# Nanobody replacements against a bacterial tRNA-binding protein

The nanobody covers a surface of a bacterial tRNA-binding protein made mostly of strands, bordered by loops and a stretch of helix. Hydrophobic side chains lie there among charged ones and accessible backbone groups.

Target sequence: MASIDDFQALDIRAGTITASKDFPEAVKPAYQLWIDFGEALGQKKSSAQLTDLYTKEELIGKQVLAVVNFPDRQIAGFRSEVLVLGLYSENGVVLIQPDKQIYNGSKLG

Starting nanobody: EVQLVESGGGLVQPGGSLRLSCAASGRTFGINIMGWFRQAPGKGRELVASILLSNGGTYYPDSVEGRFTISRDNAKRMVYLQMNSLRAEDTAVYYCAAYEYTNGGKTKIYWGQGTQVTVSS

This is the structural model for those sequences.
């Protein structure tokens, strides 16, 4: 059973994708993403399994939510620094996004 | 509707410089990010620079970092790509792109017509 303390332990922020690249070295299909979280947090990198429903070009400029306080993961020479949030569907992973444009670095609560 | 017009391409020697310009017109209020892509013959389209219009944050791939600089002039509705220390492998058609993030999560992408950059001795 999760508690409110478990929820509050996650640091989840809004950010804007500034770049995306193919990630052929990944075991599961994925993109490499660069995401701006504002001045305090800066730019962070992520590996995200978004290839079924999104082109890499259409991802640029989208706002996303990501967990920013996990340890980094090394994946085939790529350092993934944040976990981009998505919803599993039969057709692929669907992004979770702010309903309206918001400042990068805004915290989920 | 947003229209993008690139300029500044041309022929340049290796080690030289060019400055590309992208003029945006029409309904530009919803544009949140702009960038430059390039496409060499027989190759896929590659992002070479992007900039957030809200705070000026930038991205460059390793292949151009330190040599290319994207900048903006919001008052003139202009985005620039300063390309220095040009190499033969930078030869490509360069495209300006603008991204409109709309409520409901849709992204609309506007492309310019492209401008040729040729680096040759």
């Amino acid at each position: 059973m999760a508690s409110i303390d478990d929820f509050q332990a996650l640091d989840i922020r809004a950010g804007t994708i500034t770049a995306s690249k193919d990630f052929p070295e990944a075991v599961k299909p994925a993109y490499q993403l660069w995401i701006d979280f504002g001045e305090a947090l800066g730019q962070k990198k992520s590996s995200a399994q978004l290839t079924d429903l999104y082109t890499k070009e259409e991802l640029i400029g989208k706002q996303v939510l990501a967990v920013v306080n996990f340890p980094d993961r090394q994946i085939a020479g790529f350092r993934s620094e944040v976990l981009v949030l998505g919803l599993y569907s039969e057709n692929g992973v669907v992004l979770i996004q702010p309903d309206k444009q918001i400042y990068n670095g805004s915290k989920l609560g | 509707e947003v229209q993008l017009v690139e300029s500044g391409g041309g022929l340049v020697q290796p080690g030289g410089s060019l400055r590309l310009s992208c003029a945006a017109s029409g309904r530009t209020f919803g544009i949140n990010i702009m960038g430059w892509f390039r496409q060499a013959p027989g190759k896929g389209r590659e992002l070479v620079a992007s900039i957030l219009l809200s705070n000026g944050g930038t991205y460059y791939p390793d292949s151009v970092e330190g040599r290319f600089t994207i900048s903006r002039d919001n008052a003139k509705r202009m985005v620039y790509l300063q390309m220095n220390s040009l190499r033969a492998e930078d030869t490509a058609v360069y495209y300006c792109a603008a991204y409109e993030y709309t409520n409901g999560g849709k992204t609309k992408i506007y492309w310019g017509q492209g401008t040729q950059v040729t680096v040759s001795s």

Numbering runs sequentially along each chain, not by an antibody scheme. Every structure and outcome here is a computed view of the interface, with no lab measurement behind it.

At the start, the binder's CDR1 meets target T18, I60 and G61. CDR2 covers target T16, T18, A19, W34 and D36, while CDR3 reaches target E57, E58, I60 and K62.

## Step 1: S50N, T58I and Y101W

In CDR2, binder S50 hydrogen-bonds to the backbone of target T18, and T58 grazes target Q43. In CDR3, Y101 rests against target K62. The variant scores above the start and is carried forward.

N50 keeps the backbone bond, I58 still grazes target Q43, and W101 only brushes target G61 and Q101. Binder T107 gains a hydrogen bond to the backbone of target I60. CDR3 may be seated better, but no single replacement can take the credit.

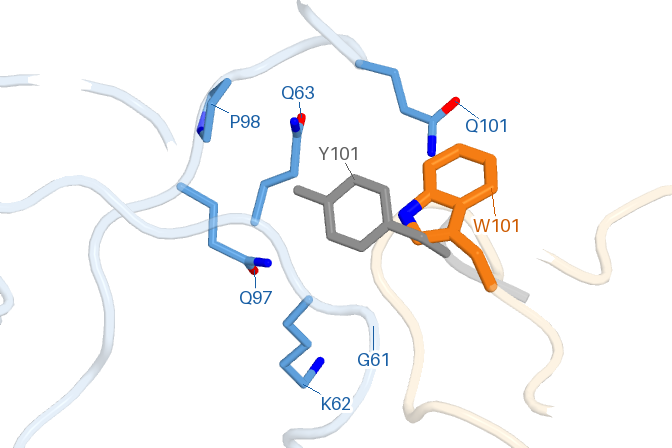
Y101W near target G61, K62 and Q101, with the old side chain gray, the new one orange and target residues blue. These views use one predicted model apiece and draw its polar contacts as dashes; the text goes by what most predictions agree on, which may be fewer bonds.

## Step 2: I33S and L52S

Binder I33 in CDR1 lies against target I60, and L52 in CDR2 spans target T16, T18 and D36. With serine at both, the design ranks far lower and is dropped.

No reliable pose emerges. Two small polar side chains probably leave too little nonpolar surface against the strands.

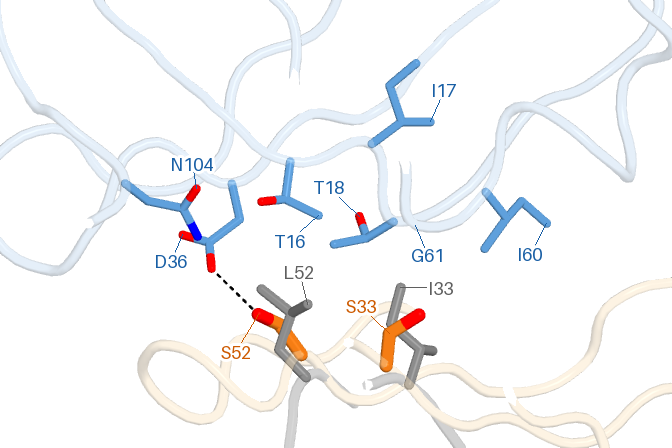
L52S and I33S beside target T16, T18, D36 and I60.

## Step 3: Y59V, T107S and I109R

Binder Y59 in CDR2 covers target A19 and W34. In CDR3, T107 leans on target E58 and bonds to the backbone of E58 and I60, while binder I109 meets target E57. Predicted affinity is lower, so the step 1 design stays.

V59 touches target T18, A19, W34 and Q43, and R109 still meets target E57. S107 keeps the backbone bonds but loses the packing. The missing aromatic ring or threonine methyl may be the cost.

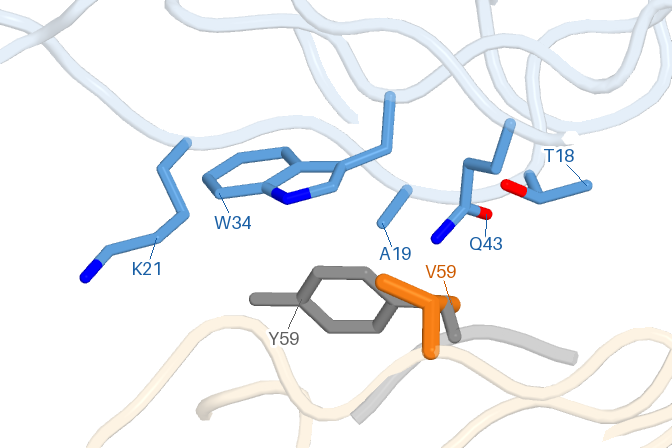
Y59V among target T18, A19, W34 and Q43.

## Step 4: W101L

Binder W101 in CDR3 makes only glancing contact with target G61 and Q101. Leucine is superior by the score and joins the best design so far.

L101 brushes target G61, K62 and Q101, and binder I109 leaves target E57. The contacts do not explain the gain, though a bulky ring with little to rest on may be dispensable.

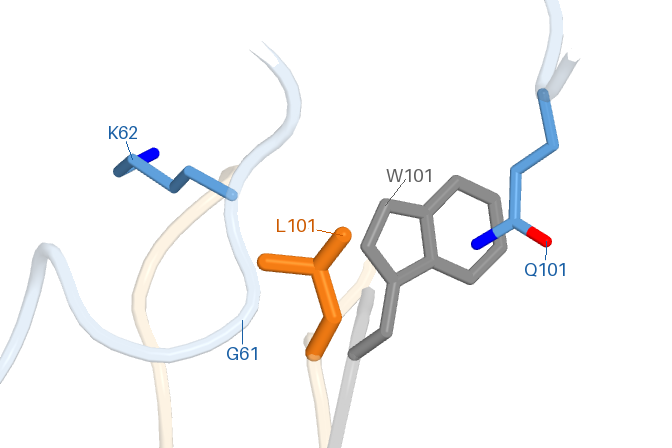
W101L next to target G61, K62 and Q101.

## Step 5: L52F and L101N

Binder L52 sits across target T16, T18 and D36, while L101 skims target G61, K62 and Q101. The pair scores far below the best design so far and is discarded.

The binder cannot be placed with confidence. Phenylalanine may crowd the strands, or asparagine may remove useful nonpolar character from CDR3.

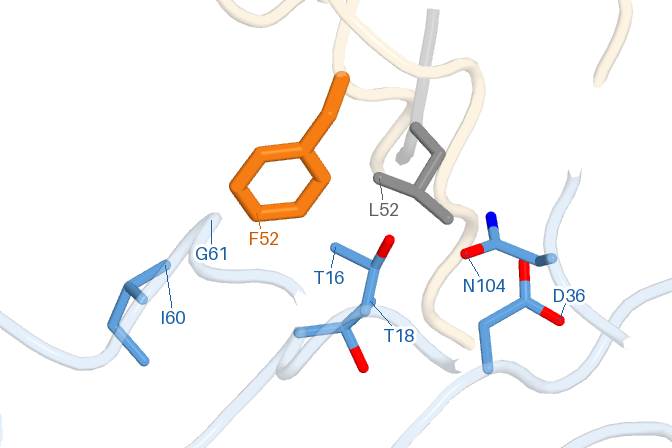
L52F facing target T16, T18 and D36.

## Step 6: I33V, G57N and I58T

Binder I33 contacts target I60. In CDR2, G57 and I58 lightly touch target D36 and Q43, respectively. This combination ranks much lower, leaving the step 4 design in place.

V33 and T58 keep their predecessors' contacts, and N57 hydrogen-bonds to target D36. Binder Y59 loses a hydrogen bond to target K21. CDR2 may need glycine's small size or flexibility more than a new bond, although the replacements are not separated.

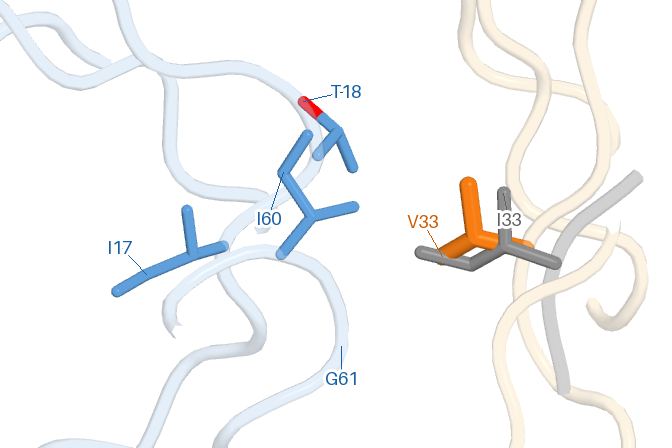
I33V near target T18, I60 and G61.

## Step 7: I58T and T107V

Binder I58 grazes target Q43, and T107 bonds to the backbone of target E58 and I60. By the score the variant is inferior, and neither replacement stays.

T58 still grazes target Q43. V107 lies against target I60, G61 and K62 without the backbone bonds, and binder Y59 again loses its bond to target K21. Valine has threonine's shape but no hydroxyl, a plausible cause, though I58T may contribute.

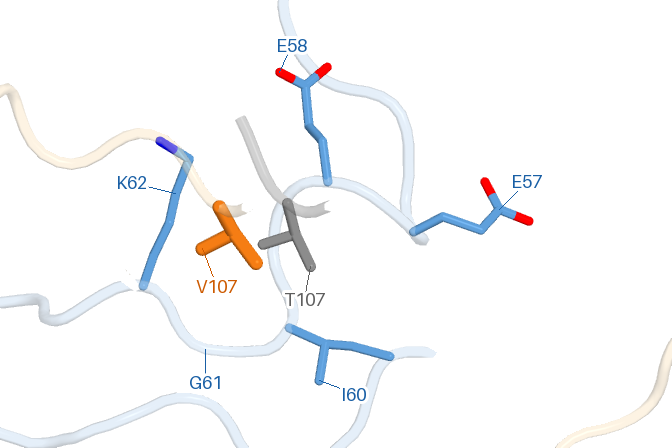
T107V alongside target E58, I60, G61 and K62.

## Step 8: L52V and N55D

In CDR2, binder L52 covers target T16, T18 and D36, and N55 hydrogen-bonds to that same D36. Predicted affinity is higher, and both replacements are kept.

V52 rests on target D36 alone, while binder I33 picks up target T18 and binder Y59 loses its bond to target K21. D55 hydrogen-bonds to target N104 despite sitting near the like charge of target D36. The new bond, or a better fit around valine, may outweigh the repulsion.

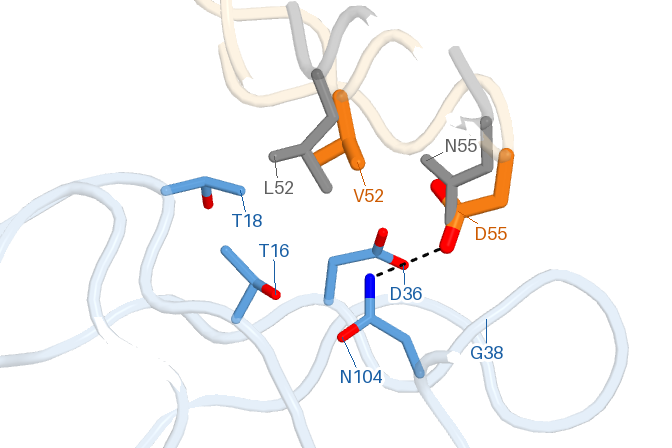
L52V and N55D with target T16, T18, D36 and N104.

## Step 9: D55A

Binder D55 bonds to target N104 and lies close to the acidic target D36. Alanine scores far below aspartate, which is retained.

A55 makes only faint contact with either residue, and binder Y59 regains its bond to target K21. This lone replacement suggests that a polar link from position 55 matters more than relief from charge repulsion.

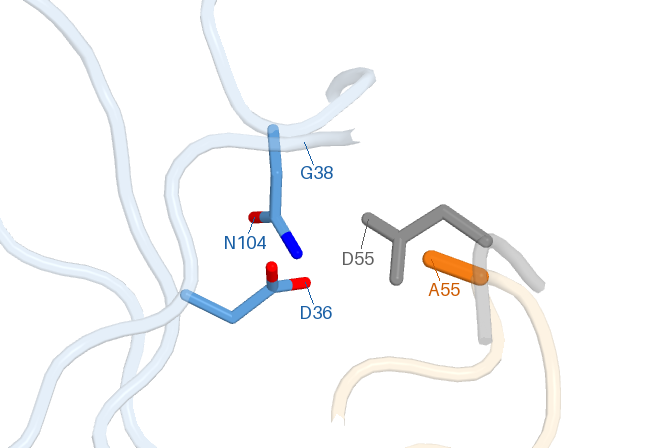
D55A near target D36, G38 and N104.

## Step 10: D55N and I58T

Binder D55, bonded to target N104, and I58, at the edge of target Q43, return to their starting identities. The result ranks lower, so the step 8 design stands.

N55 bonds to target D36 instead of N104, T58 still grazes target Q43, and binder framework residue L47 leaves target A19. Target N104 may be the better partner, but I58T also appears in the losses of steps 6 and 7 and could be responsible.

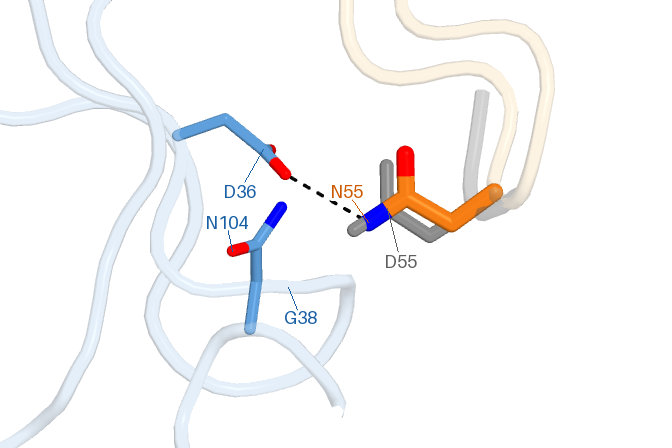
D55N beside target D36, G38 and N104.

## Step 11: I58N and T107Y

Binder I58 skims target Q43, while T107 now rests on target I60 and bonds to its backbone. The variant is far inferior by the score and is set aside.

Its pose is too uncertain to read. Tyrosine is plausibly too long for a spot where threonine reaches the target backbone, though the share of I58N is unknown.

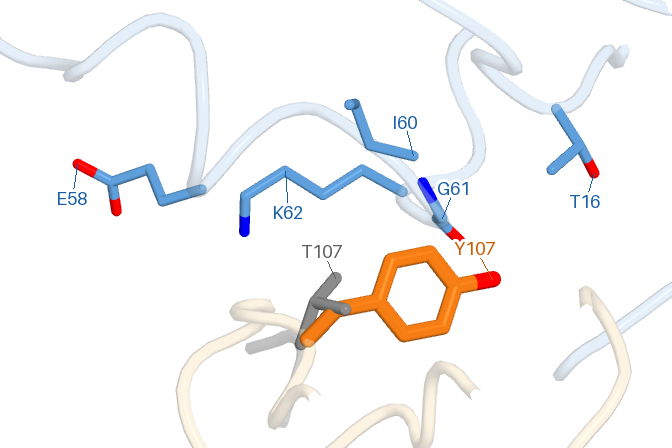
T107Y laid onto the earlier design's pose, near target E58, I60, G61 and K62.

## Step 12: V52P and G57A

Binder V52 presses on target D36, which binder G57 just reaches. Predicted affinity is much lower, and both replacements are rejected.

A57 lies against target D36 and bonds to it through its own backbone. However, P52 has no lasting target contact, and binder D55 loses its bond to target N104. Proline's rigidity or the loss of glycine probably reshapes CDR2.

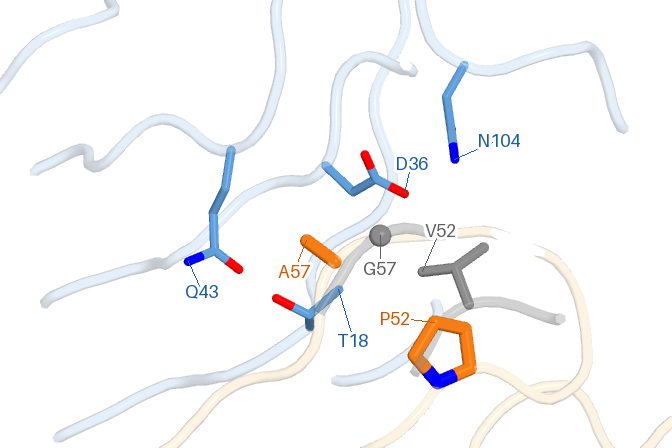
G57A and V52P around target T18, D36, Q43 and N104.

## Step 13: I33V and T102L

Binder I33 now lies against target T18, while T102 in CDR3 has no consistent target contact. This design ranks higher and becomes the best design so far.

V33 only brushes target T16 and G61, and L102 finds no steady partner. Binder T107 trades its bond to the backbone of target I60 for packing against target G61 and K62. The benefit may be indirect, through loop positioning. Valine is evidently acceptable at position 33 here, hinting that the loss in step 6 comes from the other replacements or the different background.

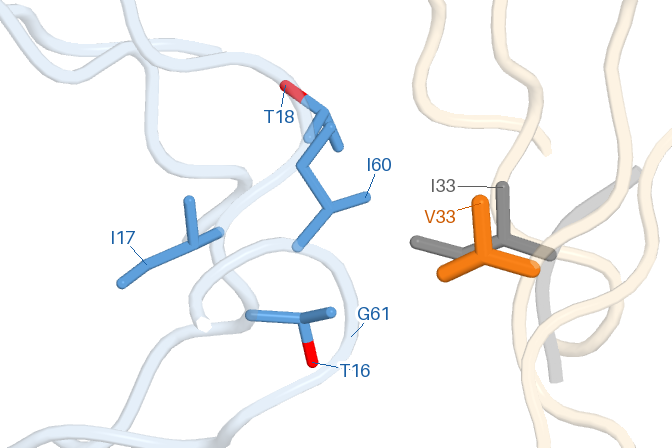
I33V among target T16, T18, I60 and G61.

## Step 14: Y59F and G105N

Binder Y59 sits on target A19 and W34, and the backbone of G105 in CDR3 hydrogen-bonds to target K62. The variant scores far below the step 13 design and is dropped.

No dependable placement is predicted. Losing the tyrosine hydroxyl may matter, or asparagine may disturb a loop shape that glycine allows.

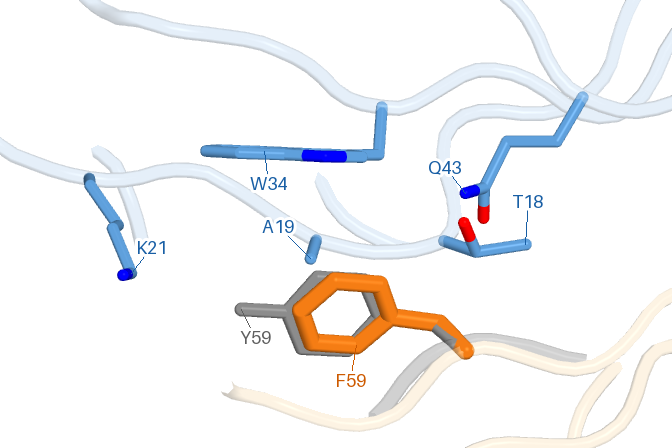
Y59F laid onto the earlier design's pose, near target A19, K21 and W34.

## Step 15: V52H, L101F and K106H

Binder V52 contacts target D36. In CDR3, L101 skims target G61, K62, Q63 and Q101, and binder K106 grazes target K62. Together the replacements rank far lower, and none is kept.

The model settles on no clear pose. As in step 5, a ring at position 52 may be too bulky, but neither step isolates it.

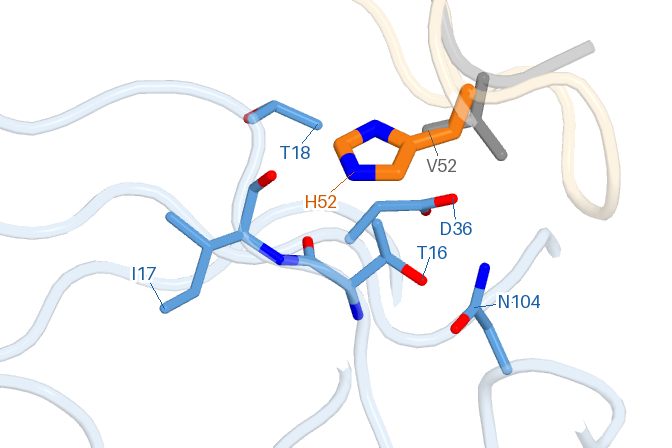
V52H laid onto the earlier design's pose, facing target T16, T18 and D36.

## Step 16: G30S and G105P

Binder G30 in CDR1 has no stable target contact, while G105 bonds through its backbone to target K62. Predicted affinity is far lower, so both glycines stay.

S30 makes no steady contact and P105 keeps the bond, but binder T107 loses its packing against target G61 and K62. Proline may distort CDR3, although an effect of serine on CDR1 is also possible.

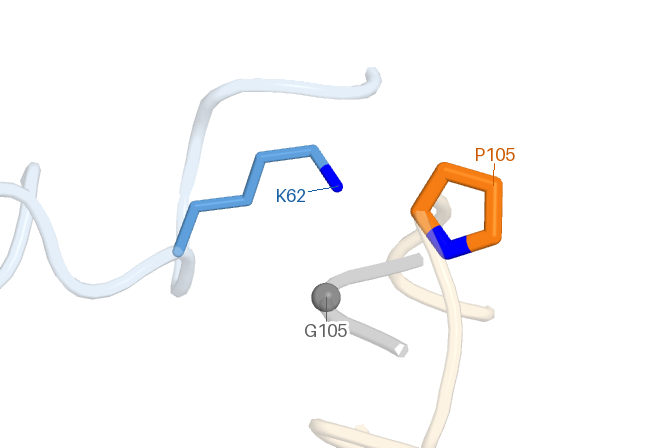
G105P beside target K62, with the old binder laid onto the new pose.

## The resulting design and the target's preferences

The overall best is the step 13 design, carrying I33V, S50N, L52V, N55D, T58I, Y101L and T102L. It ranks far higher than the start, and its interface is predicted with confidence.

Final nanobody: EVQLVESGGGLVQPGGSLRLSCAASGRTFGINVMGWFRQAPGKGRELVANIVLSDGGIYYPDSVEGRFTISRDNAKRMVYLQMNSLRAEDTAVYYCAAYELLNGGKTKIYWGQGTQVTVSS

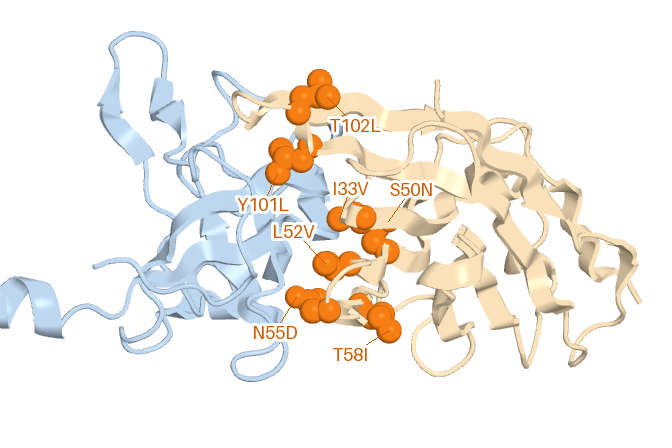
The whole final complex, with the target pale blue, the binder pale orange and side chains that differ from the start as orange spheres.

The predictions favor a binder that hydrogen-bonds to the target's backbone, with binder N32, N50 and T107 reaching target G61, T18 and E58, respectively. Nonpolar packing accompanies these bonds: binder L47 and Y59 cover target A19, Y59 also meets target W34, and binder Y99 rests on target I60.

The clearest preferences, each from a lone replacement, are aspartate over alanine at binder position 55, within reach of target N104, and leucine over tryptophan at binder position 101. Combined replacements point less firmly to a compact aliphatic side chain at 52, isoleucine at 58, tyrosine at 59 and threonine at 107. They also favor glycine at 57 and at 105, whose backbone bonds to target K62.

On that same mixed evidence, the predictions favor avoiding rings, proline or serine at binder position 52, a bulky side chain at 107, and replacement of the loop glycines, even where it adds a hydrogen bond.